Client: What is the target?

Consultant: It is a dinitrogenase iron-molybdenum cofactor biosynthesis domain-containing protein from Anaerocolumna jejuensis DSM 15929, possibly just one domain of it. The site spans several strands, their neighboring loops and a little of a helix, mixing aromatic and charged side chains.

Client: I have the target sequence: MSYRVGFASIDGAVVDEHFGSARYWQIYDIDAKETFVETRKTAAKCAGHCEGGFDHILAVLDDCDALFVSRIGESAAAVMIAKGKRVFEAQGAVEDIIAELIENDYWSMSHGSDI

The starting design is a 94-residue minibinder: NRAVAVTEELDGGTLRVIAEPEPDPDPEPDNPLTLFFLTFERRARGGPWRELVQLPVRRENVPENMKRVARRIGVPESEVLPLAREALRELLAQ

The two are predicted to dock like this:
Amino acid sequence: MSYRVGFASIDGAVVDEHFGSARYWQIYDIDAKETFVETRKTAAKCAGHCEGGFDHILAVLDDCDALFVSRIGESAAAVMIAKGKRVFEAQGAVEDIIAELIENDYWSMSHGSDI
Amino acid sequence: NRAVAVTEELDGGTLRVIAEPEPDPDPEPDNPLTLFFLTFERRARGGPWRELVQLPVRRENVPENMKRVARRIGVPESEVLPLAREALRELLAQ
Repeated sequence: MSYRVGFASIDGAVVDEHFGSARYWQIYDIDAKETFVETRKTAAKCAGHCEGGFDHILAVLDDCDALFVSRIGESAAAVMIAKGKRVFEAQGAVEDIIAELIENDYWSMSHGSDI
Repeated sequence: NRAVAVTEELDGGTLRVIAEPEPDPDPEPDNPLTLFFLTFERRARGGPWRELVQLPVRRENVPENMKRVARRIGVPESEVLPLAREALRELLAQ
């Protein structure tokens, strides 16, 4: 079963952006293999300075089932999880995280949110 | 610097990469031009350009990023990587 993952990463090498200030998201479809879909830009100002705080990010990442970020605040995490997304704080190479996701088949073992 | 475009002929059409400087949210102190935005487009003979993918790329990560691009657009890395390097070389020469 395929699912879509967003990595908060400037250029796709490592997870290196905090959720609240992330400007680039590397989007992958994951199943038996990974498929890079595209890079999406988000407006960091809306993540930190707009009253609707999460509306822009939610619109950009609506189709993502899981998000990997270097850090996320508790309230932001709660909002994403309430929208049905799995959210992970991770450090390290995007390629290694993807390999682990495929090897462990995490999505097929769980149909709920994990933190 | 202004965007540069570099093309190469492939079976059934032309592949183009457009490269431009991208403001780096976390710049290197000694090298402010470290992040670039690449747009890959393809055109069948006589047809319009069709965007395939675009992405930010750090200079040191060009080979790894071109592996992702090659898989995404169905073009061998041996065609994608030299094209991207040529575009970046021309951009930096400005």

Consultant: Every structure and outcome we discuss is a computational prediction, with no assay behind it. The starting design has no reliable pose on the target. Each trial mutates the template, meaning the best design so far.

Client: Trial 1 changes the binder's P to G at position 56 in strand 4, N to D at position 61 in a loop, and N to A at position 65 in helix 1. None has known contacts. Does that help, hurt or do neither?

Consultant: It is predicted to hurt, and no dependable pose emerges. Glycine may loosen the strand, but the three effects cannot be separated.

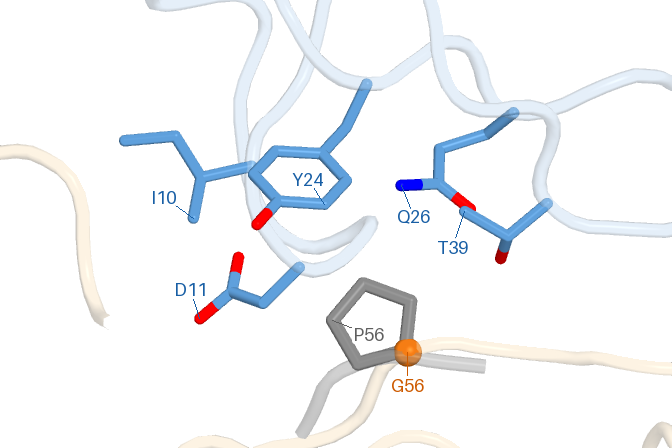
P to G at position 56 near target I10, D11, Y24 and T39, with the old side chain gray, the new one orange and target residues blue. Here and below, any dashes link polar atoms that lie close in one sampled model; a bond that most other predictions lack is treated as absent in the text.

Client: Trial 2 is E to A at position 22, a binder loop residue with no assigned partner. Which way does predicted affinity shift?

Consultant: Likely downward. A negative charge is removed, but with neither design placed reliably, no contact explains the drop.

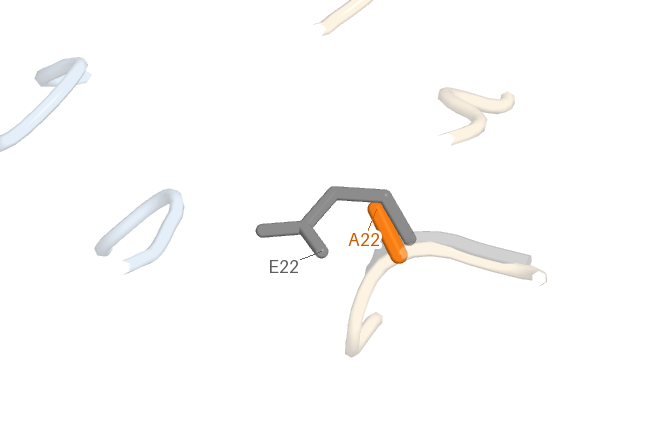
E to A at position 22, with no target residue close enough to draw.

Client: Trial 3 alters the binder's helix 1, whose contacts are unknown: E to L at position 64, N to S at position 65 and R to D at position 68. What is the net effect?

Consultant: A net loss in predicted binding. The helix gains a hydrophobic side chain and has a charge reversed, yet finds no definite seat.

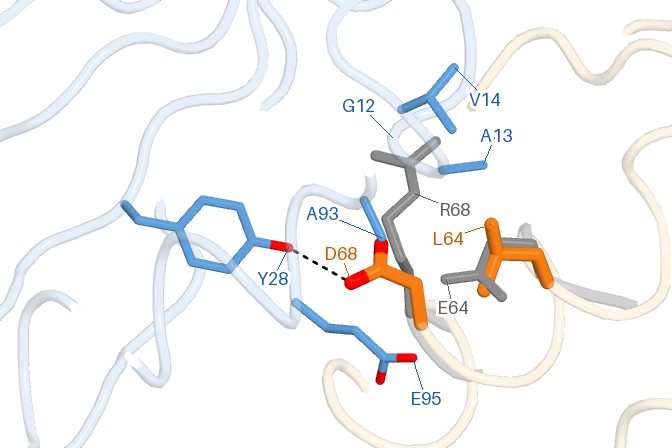
E to L at position 64 and R to D at position 68, near target G12, Y28 and E95.

Client: Trial 4 reverses two charges on that unplaced helix, E to K at position 64 and R to D at position 68. Tighter, looser or the same?

Consultant: Looser, as modelled. The swap moves charge around without altering the total, and the pose remains uncertain.

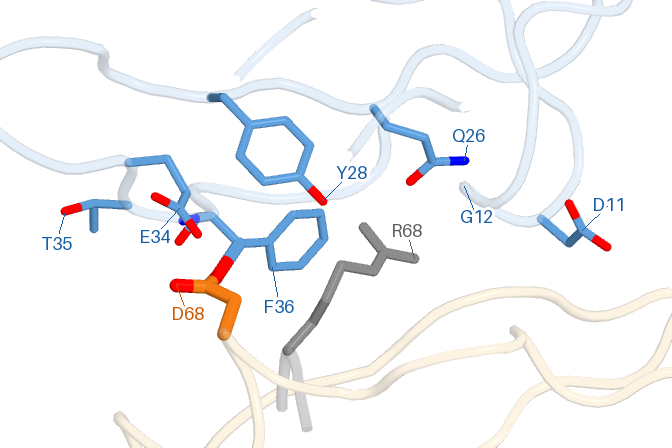
R to D at position 68, near target Y28, E34 and F36.

Client: Trial 5 has E to K at position 22, plus L to R at position 55 and P to E at position 56 in the binder's strand 4, all without established contacts. Is it likely stickier?

Consultant: No, it is predicted to be less sticky, and it stays unplaced. Charging two nonpolar strand positions might remove useful packing surface.

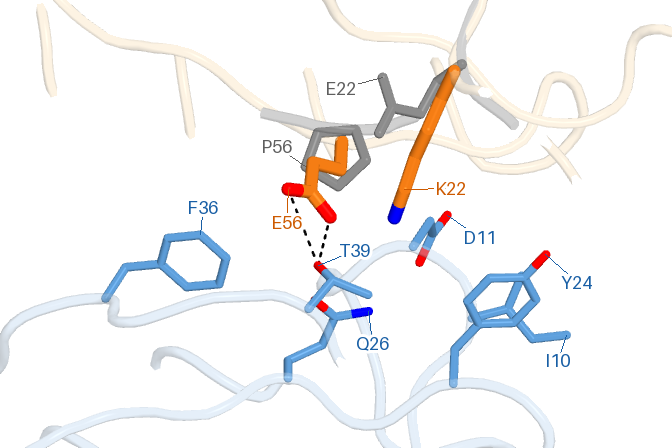
P to E at position 56 and E to K at position 22, near target Y24, F36 and T39.

Client: Trial 6 takes D to L at position 26 and R to Q at position 58 in binder loops, with R to V at position 68. The old residues have no known partners. How does it compare?

Consultant: It probably underperforms the template. Removing three charges yields no trustworthy interface to interpret.

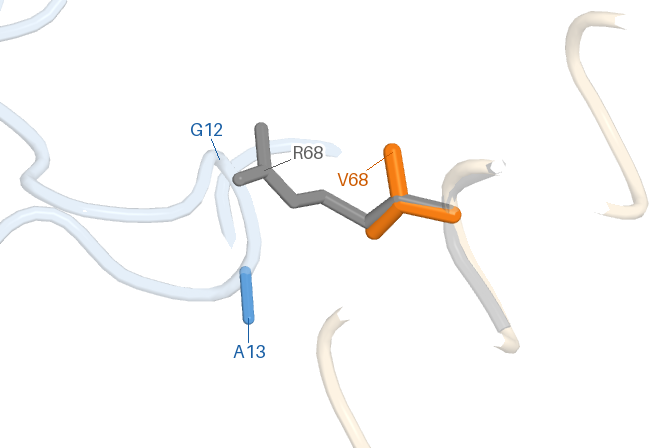
R to V at position 68, near target G12 and A13.

Client: Trial 7 is R to Y at position 71, in the binder's helix 1, again with no contacts to go on. How do you rate it?

Consultant: It hurts, by prediction. Tyrosine offers a ring in place of a positive charge, but no firm docking shows why that matters.

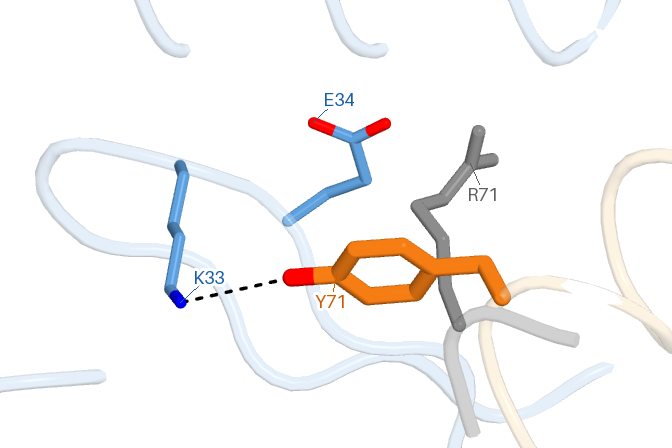
R to Y at position 71, near target K33 and E34.

Client: Trial 8 replaces two binder arginines of unknown role: R to W at position 58 and R to K at position 71. Does affinity seem set to rise or fall?

Consultant: It is expected to fall. Lysine keeps the charge and tryptophan adds a broad ring, but the pose is still unresolved.

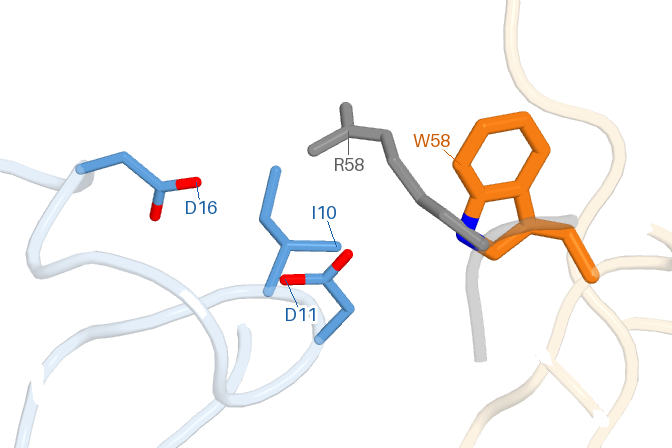
R to W at position 58, near target I10, D11 and D16.

Client: Trial 9 combines L to E at position 55, R to Y at position 58 and R to Y at position 68, none with a defined contact. Net gain or loss?

Consultant: A computed loss, with no credible pose. All three make the binder more negative, which might suit this acidic target poorly.

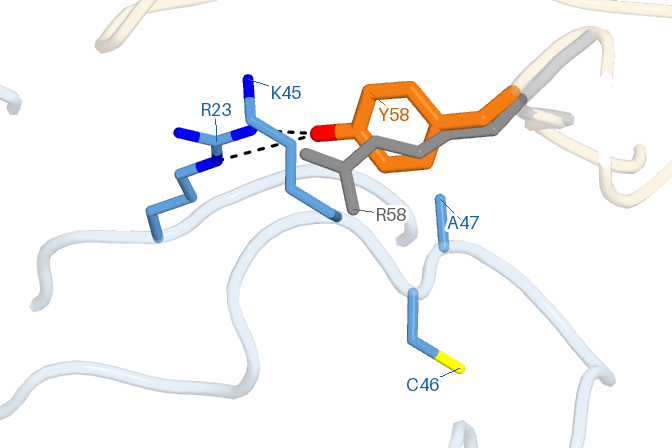
R to Y at position 58, near target R23, K45 and C46.

Client: Trial 10 is D to E at position 26 and R to N at position 68, whose partners are likewise unknown. Your verdict?

Consultant: Predicted binding is looser. The loop's acid lengthens and the helix loses a charge, with no settled contacts to explain the result.

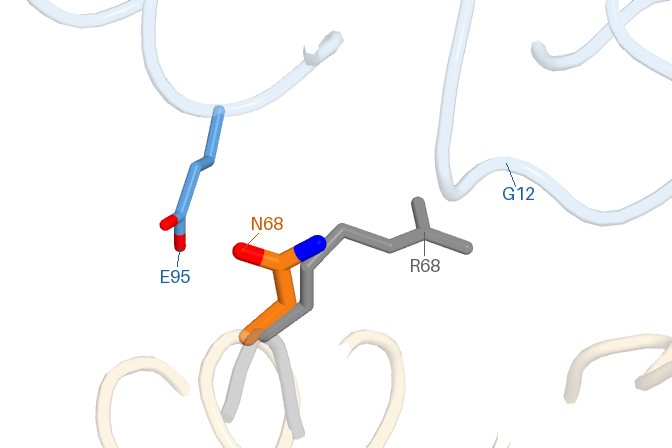
R to N at position 68, near target G12 and E95.

Client: Trial 11 brings E to R at position 22, R to N at position 58 and N to H at position 65, still without mapped contacts. Any stickier?

Consultant: No, likely less sticky in the model. The binder becomes more positive but stays unplaced, so net charge alone seems a poor guide.

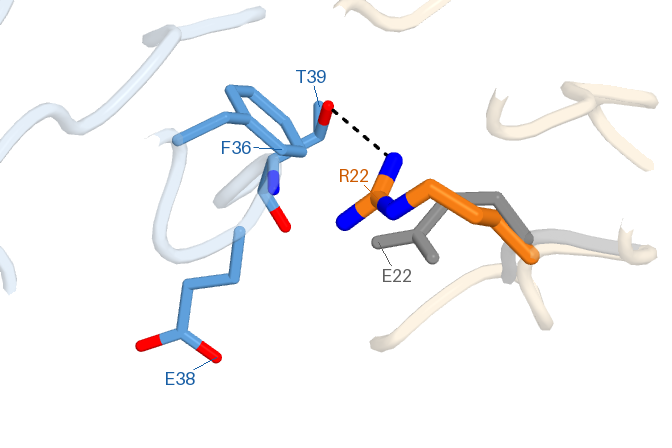
E to R at position 22, near target F36, E38 and T39.

Client: Trial 12 has E to M at position 22, with V to F at position 53 and P to Q at position 56 in strand 4. Their old contacts are undetermined. How does it fare?

Consultant: It is expected to trail the template. The larger hydrophobic side chains produce no convincing pose.

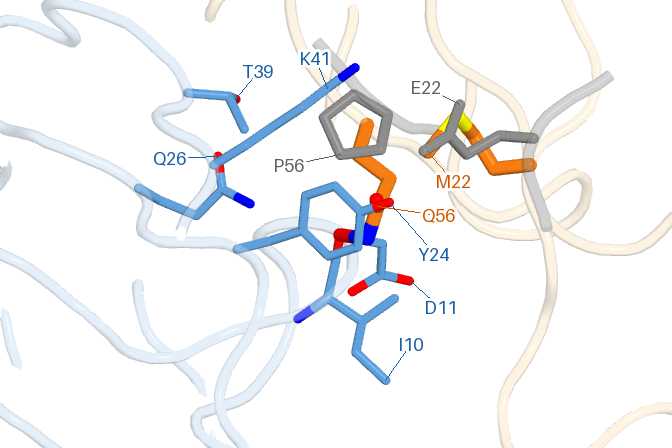
P to Q at position 56 and E to M at position 22, near target Y24, T39 and K41.

Client: Trial 13 changes R to H at position 71 and R to M at position 72, helix 1 neighbors with no assigned contacts. Help, harm or neither?

Consultant: Predicted harm. Two long, charged hydrogen-bond donors go, though without a secure pose the cause is unclear.

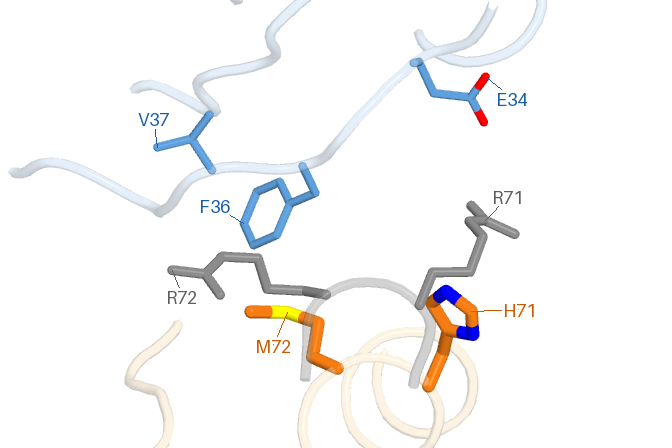
R to H at position 71 and R to M at position 72, near target E34, F36 and V37.

Client: Trial 14 makes E to K at position 64, R to D at position 68, and L to I at position 83 in the binder's helix 2. None has a known partner. Where does predicted affinity go?

Consultant: Sharply upward, and this becomes the template. A reliable pose appears. Binder K64 hydrogen-bonds to the target's G12 backbone and Y28, and rests against target E95, an acid that plausibly prefers lysine to glutamate. Binder D68 hydrogen-bonds to target Y28 and lies against that ring and F36, despite the like charge of target E34 nearby.

Binder I83 makes no lasting target contact, yet it is the only difference from trial 4, so it matters in this combination. It may adjust the binder's internal packing, but the contacts do not explain it.

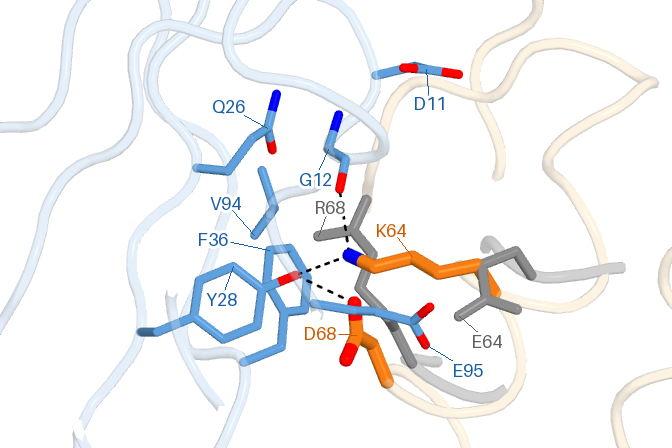
E to K at position 64 and R to D at position 68, near target G12, Y28, F36 and E95.

Client: Trial 15 has L to I at position 38 in strand 3, L to F at position 55 and N to A at position 65. Binder L38 has no steady contact, L55 packs against target F36, and N65 hydrogen-bonds to the target's D11 backbone. What is the net effect?

Consultant: A large predicted loss, and the pose is no longer reliable. Alanine cannot make asparagine's side-chain hydrogen bond, and phenylalanine may crowd target F36. Either could contribute, as could the mutation at 38. The template stays.

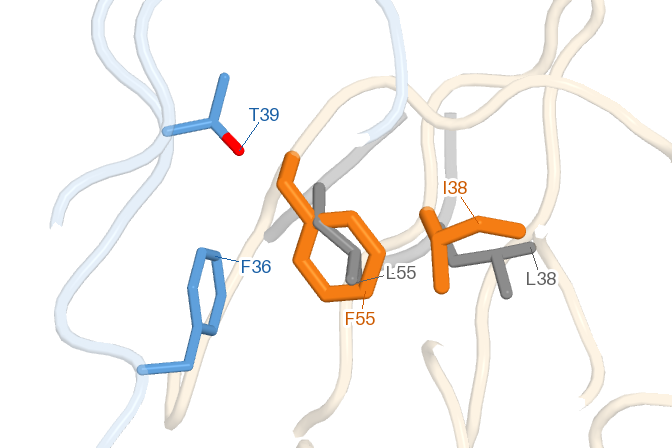
L to F at position 55 and L to I at position 38, near target F36 and T39.

Client: Trial 16 is T to R at position 14, in the binder's strand 2, where threonine has no persistent target contact. Tighter, looser or unchanged?

Consultant: Much tighter, by prediction, so R14 is carried forward. Arginine also stays clear of the target, so contacts give no explanation. An effect on the fold or on long-range attraction is possible.

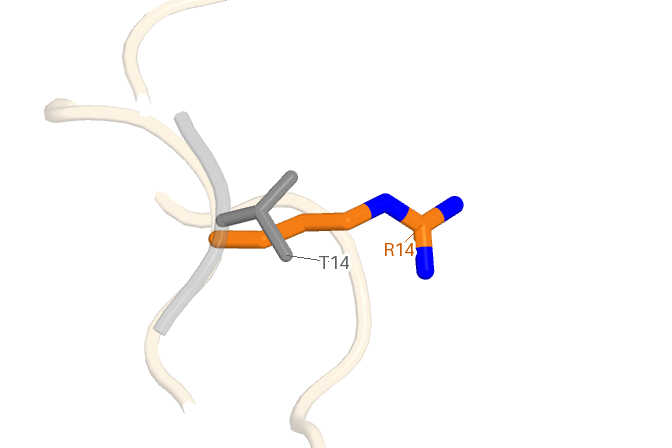
T to R at position 14, with no target residue close enough to draw.

Client: Trial 17 pairs two loop mutations, E to A at position 22 and T to S at position 34. Binder E22 hydrogen-bonds and packs with target Y24 and forms a salt bridge with target K41, while binder T34 has no steady contact. Is it likely stickier?

Consultant: Yes, it is predicted to be stickier, and both mutations join the template. Binder A22 only grazes target Y24, and S34 makes no lasting contact. However, the binder's P23 backbone now hydrogen-bonds to target Y24, binder F37 packs against that ring, and binder Q54 hydrogen-bonds to target K41.

The smaller side chain may let neighbors take over those partners, though neither mutation can be credited alone. The same alanine did worse in trial 2, so context seems to matter.

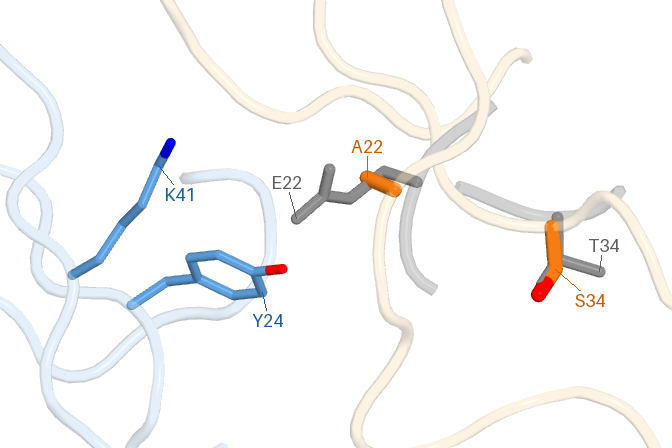
E to A at position 22 and T to S at position 34, with target Y24 and K41.

Client: Trial 18 makes D to E at position 26, Q to T at position 54 and D to R at position 68. Binder D26 brushes target I10, Q54 hydrogen-bonds to target K41, and D68 hydrogen-bonds to target Y28 while packing against Y28 and F36. How does it compare?

Consultant: It is predicted to fall far short of the template. Binder E26 packs against target I10, but T54 loses the bond to target K41 and only skims T39. Binder R68 keeps the Y28 hydrogen bond and F36 packing, and bonds to the target's D11 backbone. Binder R58 and R72 gain hydrogen bonds too, to target D11 and F36 respectively.

Meanwhile, binder K64 loses its bonds to target G12 and Y28, and binder N61 leaves target A13. Threonine may be too short, and arginine may shift helix 1, but the blame cannot be divided.

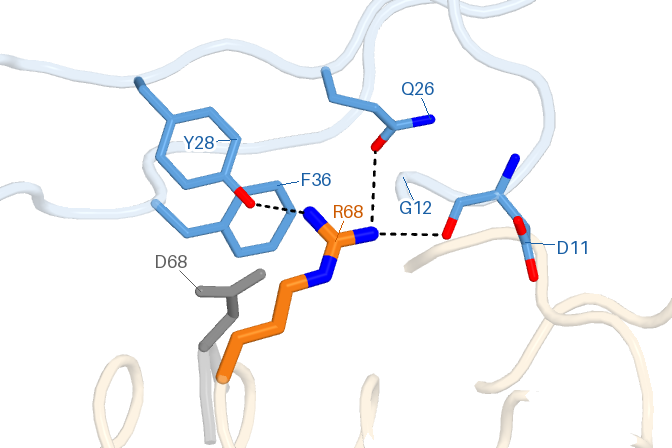
D to R at position 68, near target D11, G12, Y28 and F36.

Client: Which design is best overall?

Consultant: The one from trial 17, predicted to bind far better than the start, with a confident interface. It carries R14, A22, S34, K64, D68 and I83: NRAVAVTEELDGGRLRVIAEPAPDPDPEPDNPLSLFFLTFERRARGGPWRELVQLPVRRENVPKNMKDVARRIGVPESEVLPIAREALRELLAQ

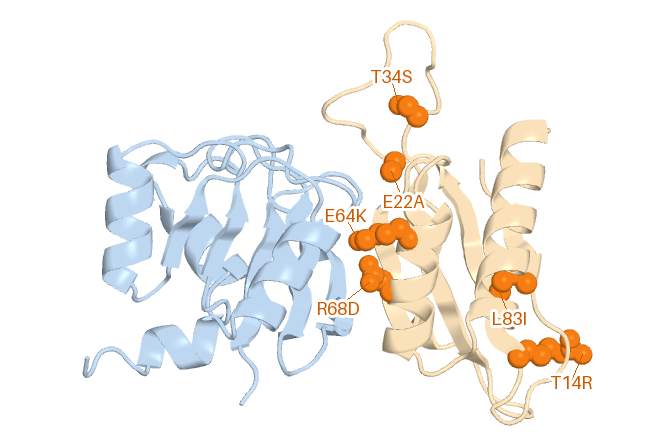
The final complex, with the target pale blue, the binder pale orange and side chains that differ from the start as orange spheres.

Client: What does this target want from a binder?

Consultant: The predictions favor nonpolar cover for its aromatic residues. Binder P25, L35, F37 and P56 meet target Y24, while V53 and L55 meet target F36. Beside these, a small residue at binder position 22 goes with Q54 reaching target K41.

They also favor well-placed polar side chains in and just before helix 1. Binder N61 and N65 hydrogen-bond to target D11, and K64 and D68 share target Y28. Binder R71 forms a salt bridge with target E34, and R72 bonds to the target's V37 backbone. Away from the interface, keep binder R14 and I83.

The predictions argue against combinations that enlarge binder L55 and strip N65, or shorten Q54 and restore arginine at 68, though those mutations are not isolated. New contacts are no guarantee of better predicted binding when established ones are displaced.